Designing a nanobody against a Bacillales immunity protein

The target was immunity protein 30 of a polymorphic toxin system from Bacillales, or possibly one domain of it.

Target sequence: MSDVQHVINSIKKNDVTEEDLIHYLDSSNILIKANAIFQIVRLKFHGDITIEKLVCLAKKLDEEPKVIGSYNNAIFALAALSWLETEQSLDRFEEIVKSIEPEKRILLSKLIEEKPYLYL

Starting nanobody, numbered sequentially along its chain: EVQLVESGGGVVQPGGSLRLSCAASGFLFRASNMSWVRQAPGKGPEWVSSISKVFGTTLYADSVKGRFTISRDNSKNTLYLQMNSLRPEDTALYYCAKEVTEDLVISYYSSQGTLVTVSS

Modelled complex:
Amino acid sequence: MSDVQHVINSIKKNDVTEEDLIHYLDSSNILIKANAIFQIVRLKFHGDITIEKLVCLAKKLDEEPKVIGSYNNAIFALAALSWLETEQSLDRFEEIVKSIEPEKRILLSKLIEEKPYLYL
Amino acid sequence: EVQLVESGGGVVQPGGSLRLSCAASGFLFRASNMSWVRQAPGKGPEWVSSISKVFGTTLYADSVKGRFTISRDNSKNTLYLQMNSLRPEDTALYYCAKEVTEDLVISYYSSQGTLVTVSS
């Protein structure tokens, strides 16, 4: 557990690179992955590779394990595409949202307004 | 640079209607939560209505619920307020406002406003 926490602390540093966060998006650890997603949003990283990895993850709503409450890393990645507020990220967000179930749309809307990346 | 330009104000009799517009530029409009705020002469600002970026969810102050309708047209970068059944107490300078999130603080950017006068 301390090794996971040490990695999370490294992710949260202001000098973490976009390349490092892209790497952590591939982590098998759900907490490391979640923290990478939130730091991508906080630091406003929106390179093409970053966006594509977020999109791939966002499409796994039914596959990703829960991280906290009803949220998994797929819904965090989908919300991140909205939070990043670029033309590309929003185009990809809107494309994915067209195909999600109504109950997940409600959950997504609550998550987007909560903005957990500001305090977690 | 964020610019918000309100229009559509004027003088109307009680029971009348007005439609306010807010033309937005300098930011990605569809990525922003938007609000209407009003300030009556000699009073502090009063929140009127908000519309979310996600699915267009609307909220209203109790004093205007059922009479006012907020809407947005993302293709025209324009926010609207349809005001029906106007009363003298609706007399105010009306501002549109863009939500701004910075650190743990949510604040608004707004500009000059458009004057609505409801008088018999």

The structures and binding effects described here may be plausible, but all were computed rather than measured.

The first round made the binder substitution A31T, which ranked lower than the starting design. Neither version could be placed reliably on the target, so no contact explained the difference. The starting design remained the template, the best design so far.

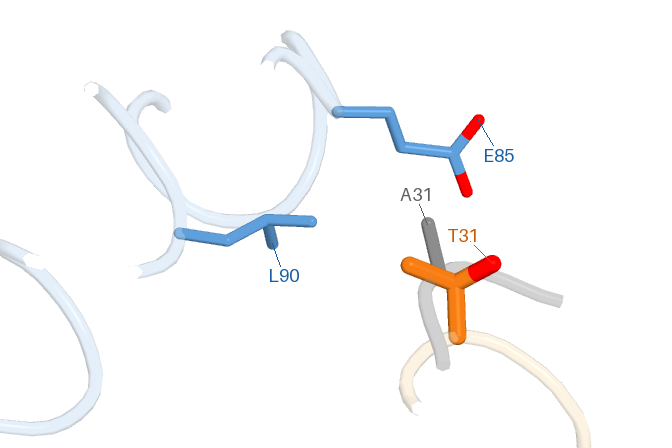
A31T near target E85 and L90, with the old side chain in gray, the new one in orange and target residues in blue. In every panel, a dashed line is a polar contact in that particular model; a bond that most other predictions lack is treated as absent in the text.

Round 2 tried R30T, and predicted binding was reduced. The binder lost a positive charge, but its position on the target was still uncertain, leaving the cause open. The template kept R30.

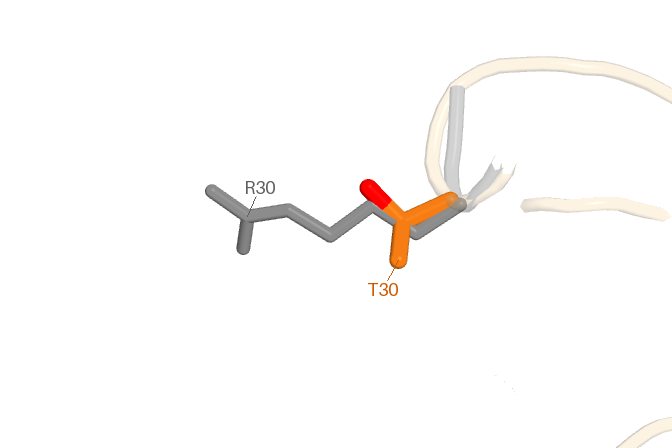
R30T, with the old binder overlaid on the new pose and no target residue close enough to draw.

With S52T in round 3, the design ranked far higher. The binder now had a well-defined position, in which T52 rested against E113 on a target helix. Threonine keeps serine's hydroxyl and adds a methyl group, which may have improved the fit or steadied the neighboring binder loop. This design became the template.

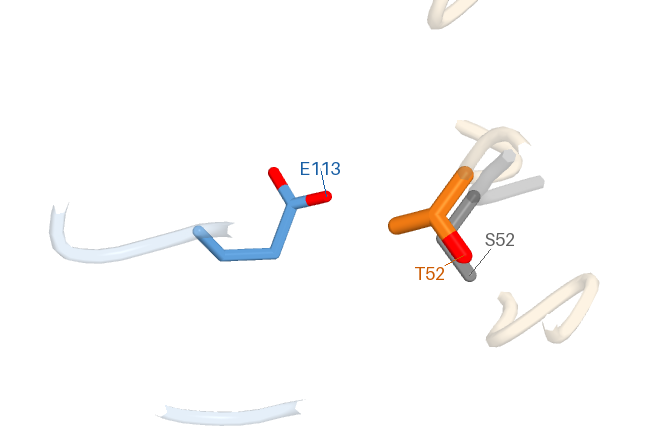
S52T beside target E113.

Round 4 introduced D103N and gave a better predicted binder. Binder D103 had only grazed target L118, and N103 made no lasting contact, so direct interactions did not explain the gain. Removing a negative charge may have suited a target surface rich in acidic residues. The substitution was carried forward with S52T.

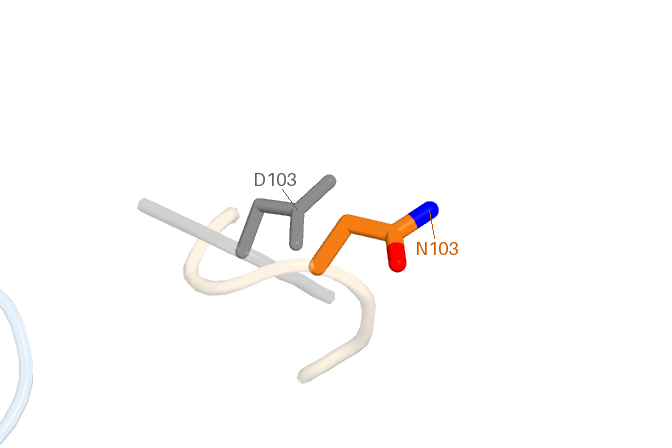
D103N, with no target residue close enough to draw.

R30M, in round 5, ranked far lower. In the template, binder R30 formed salt bridges with target E87, D91 and E94, which lie on successive turns of one helix, and also leaned on target L90. Methionine is long enough to offer similar packing but has no charge to pair with that acidic stripe. The variant had no reliable placement and was dropped.

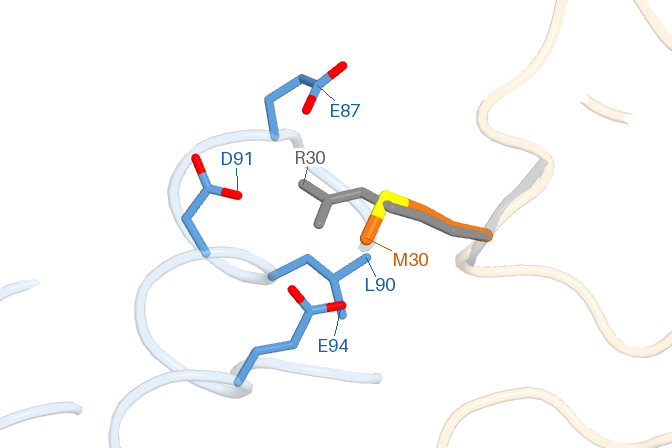
R30M overlaid on the template's pose, with target E87, L90, D91 and E94.

In round 6, R30S greatly reduced predicted binding. Serine offers neither arginine's charge for the three target carboxylates nor its reach toward target L90, which probably explains why the modelled complex became uncertain. R30 stayed.

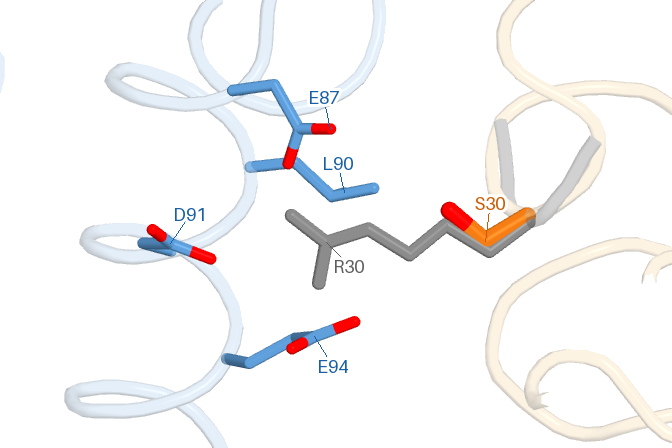
R30S overlaid on the template's pose, with target E87, L90, D91 and E94.

Round 7 tested E99D, and the variant was expected to be a much weaker binder. Binder E99 formed a salt bridge with target K115 while sitting close to the like charge of target E113. Aspartate keeps the charge but is one methylene shorter, and with it no dependable binding arrangement emerged. Glutamate's length may have been needed to reach the lysine, and the template retained it.

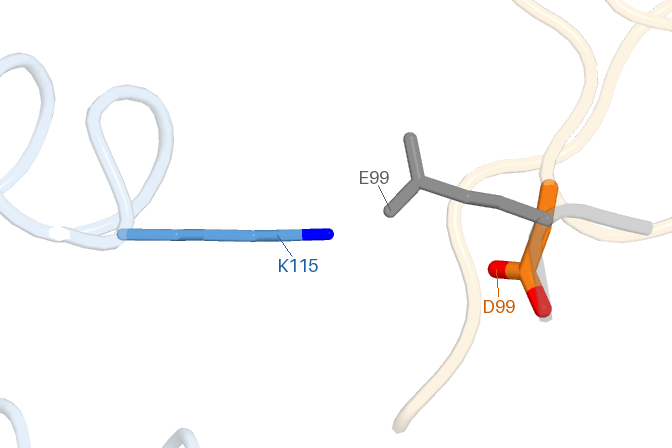
E99D beside target K115.

R30H made a far poorer predicted binder in round 8. Histidine is shorter than arginine and mostly uncharged at neutral pH, so it was unlikely to replace the salt bridges to the target's acidic helix. The binder's position was again unresolved, and the substitution was discarded.

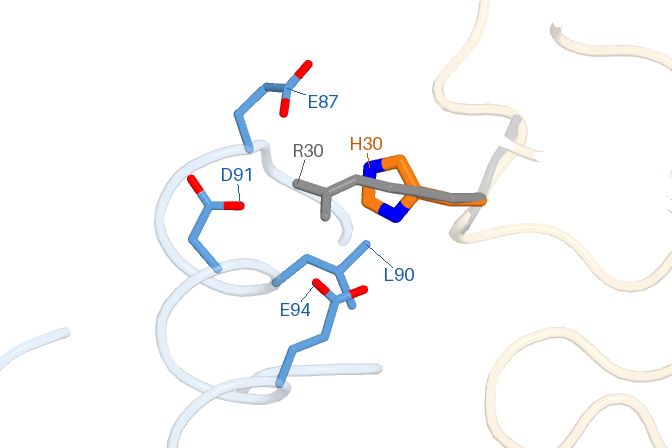
R30H overlaid on the template's pose, with target E87, L90, D91 and E94.

Round 9 brought A31V, which ranked far lower. Binder A31 lay against target E85. V31 touched both E85 and L90 of the target, and binder E102 gained a salt bridge with target K44. These added contacts did not account for the decline. Since threonine had also fared worse here, a larger, branched side chain may have been hard to accommodate. Alanine was kept.

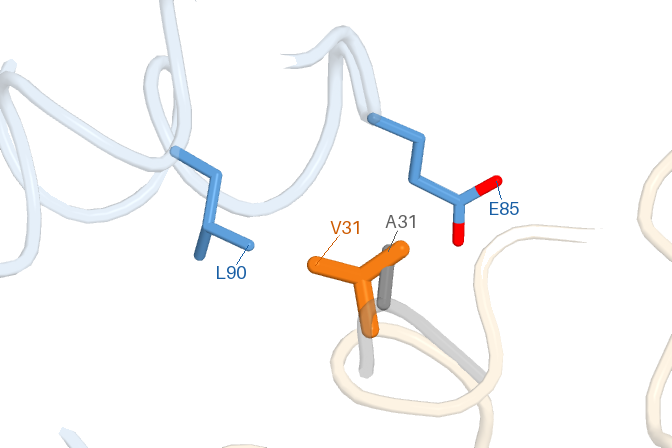
A31V beside target E85 and L90.

Round 10 tried R30Q, and predicted binding was sharply reduced. Glutamine can donate hydrogen bonds but cannot form salt bridges, and the variant found no settled position. Taken with the other replacements at this site, the result suggested that the target's acidic stripe favored length and positive charge together. The template was unchanged.

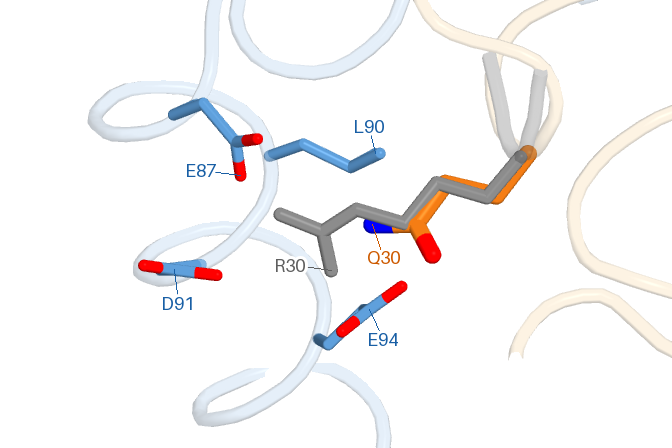
R30Q overlaid on the template's pose, with target E87, L90, D91 and E94.

After L28K in round 11, the design was expected to be a far weaker binder. Binder L28 had nestled against target T86 and E87, where a loop enters the acidic helix. Lysine might seem a natural partner for that glutamate, yet the variant could not be positioned with confidence. Leucine's nonpolar packing apparently mattered more than an extra positive charge, and L28 stayed.

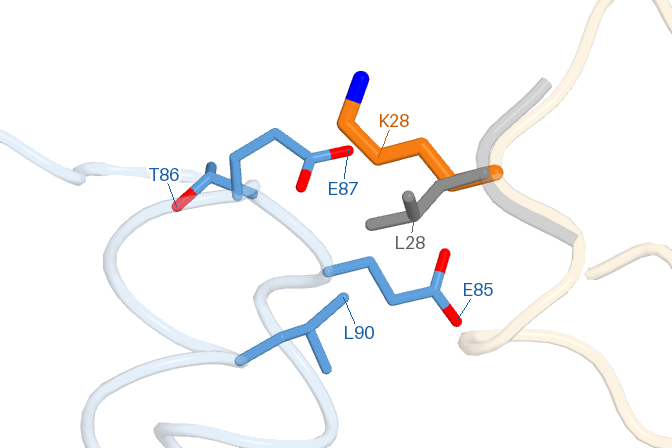
L28K near target E85, T86, E87 and L90.

Round 12 made I106H, a poorer predicted binder. Binder I106 had a hydrophobic contact with target L118, whereas H106 had no stable partner. Binder T101 also lost its contact with target L118, and binder L104 lost its contact with target R42. The more polar ring may therefore have unsettled this whole stretch of the binder's third variable loop. It was not carried forward.

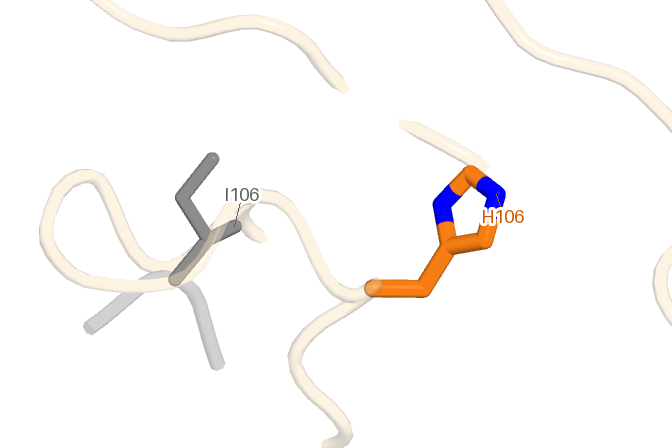
I106H, with the old binder overlaid on the new pose and no target residue close enough to draw.

Round 13 made T101I, and predicted binding was improved. Binder T101 had touched target L118, while I101 lay against target K115 instead. Isoleucine is larger and lacks the hydroxyl, so it plausibly suited the hydrocarbon stem of the lysine, whose charged tip still paired with binder E99. T101I joined S52T and D103N in the template.

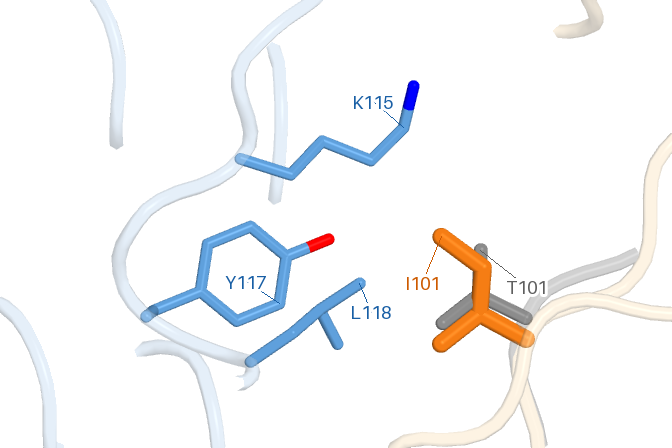
T101I near target K115, Y117 and L118.

F55Q, in round 14, ranked far below the new template. Binder F55 had covered target V97, L108 and S109, a largely nonpolar patch formed by helical residues. Glutamine's flexible, polar side chain was probably a poor substitute for the broad aromatic ring, and the complex lost its clear arrangement. F55 was retained.

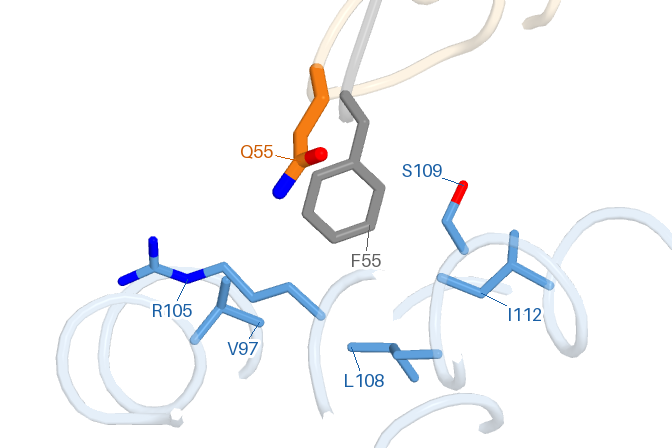
F55Q overlaid on the template's pose, with target V97, R105, L108, S109 and I112.

In round 15, L28D gave a much poorer predicted binder. In this template, binder L28 contacted target L90 as well as T86 and E87, while the variant had no trustworthy placement. Aspartate could have been repelled by target E87, but because lysine had also fared badly, lost nonpolar packing was the simpler shared explanation. Leucine remained.

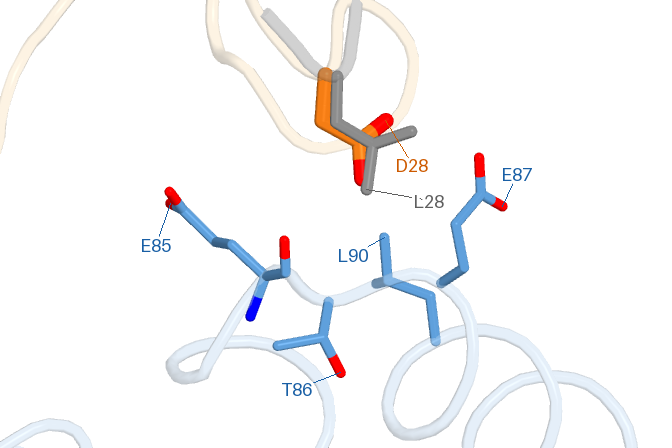
L28D overlaid on the template's pose, with target E85, T86, E87 and L90.

Round 16 tested T52R, and predicted binding was greatly reduced. Binder R52 kept the contact with target E113 and added a salt bridge to it. Nearby, binder V54 gained a contact with target I112, but binder F55 lost its contact with target L108. The bulky arginine may have shifted the loop and disturbed the phenylalanine's fit, at a cost the salt bridge could not repay. The template kept T52.

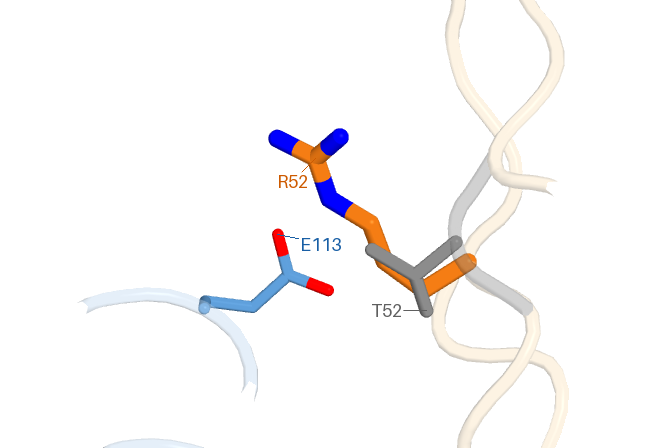
T52R beside target E113.

The best design overall was the template from round 13, carrying S52T+D103N+T101I. It ranked far higher than the starting design, and its interface was predicted with confidence.

Final sequence: EVQLVESGGGVVQPGGSLRLSCAASGFLFRASNMSWVRQAPGKGPEWVSSITKVFGTTLYADSVKGRFTISRDNSKNTLYLQMNSLRPEDTALYYCAKEVIENLVISYYSSQGTLVTVSS

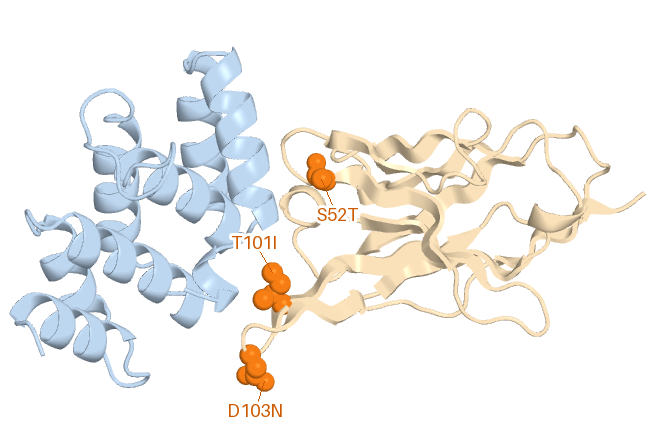
The whole final complex, with the target in pale blue, the binder in pale orange and the side chains of S52T+D103N+T101I as orange spheres.

Along the target's acidic helix, the predictions favored arginine at binder position 30, pairing with target E87, D91 and E94. They favored a nonpolar leucine at 28 and a small alanine at 31 on either side of it, both touching target L90. In the binder's second variable loop, they favored a compact threonine at 52 against target E113 and an aromatic ring at 55 over target V97, L108 and S109. In the third loop, they favored a full-length glutamate at 99 and isoleucine at 101 for target K115, neutral asparagine over aspartate at 103, and a hydrophobic side chain at 106 for target L118.

Other binder residues contributed modelled contacts but were never varied. N33 hydrogen-bonded to target E113, K53 paired with target E85 and hydrogen-bonded to the backbone of target S82, V54 rested on target F93, and L104 met target R42 and L118.

The predictions disfavored removing the charge at binder position 30, placing either charge at 28, enlarging 31 with a branched side chain, shortening 99, or putting polar residues at 55 or 106. They also disfavored arginine at 52, which, like valine at 31, brought a new salt bridge to the interface and still ranked far lower.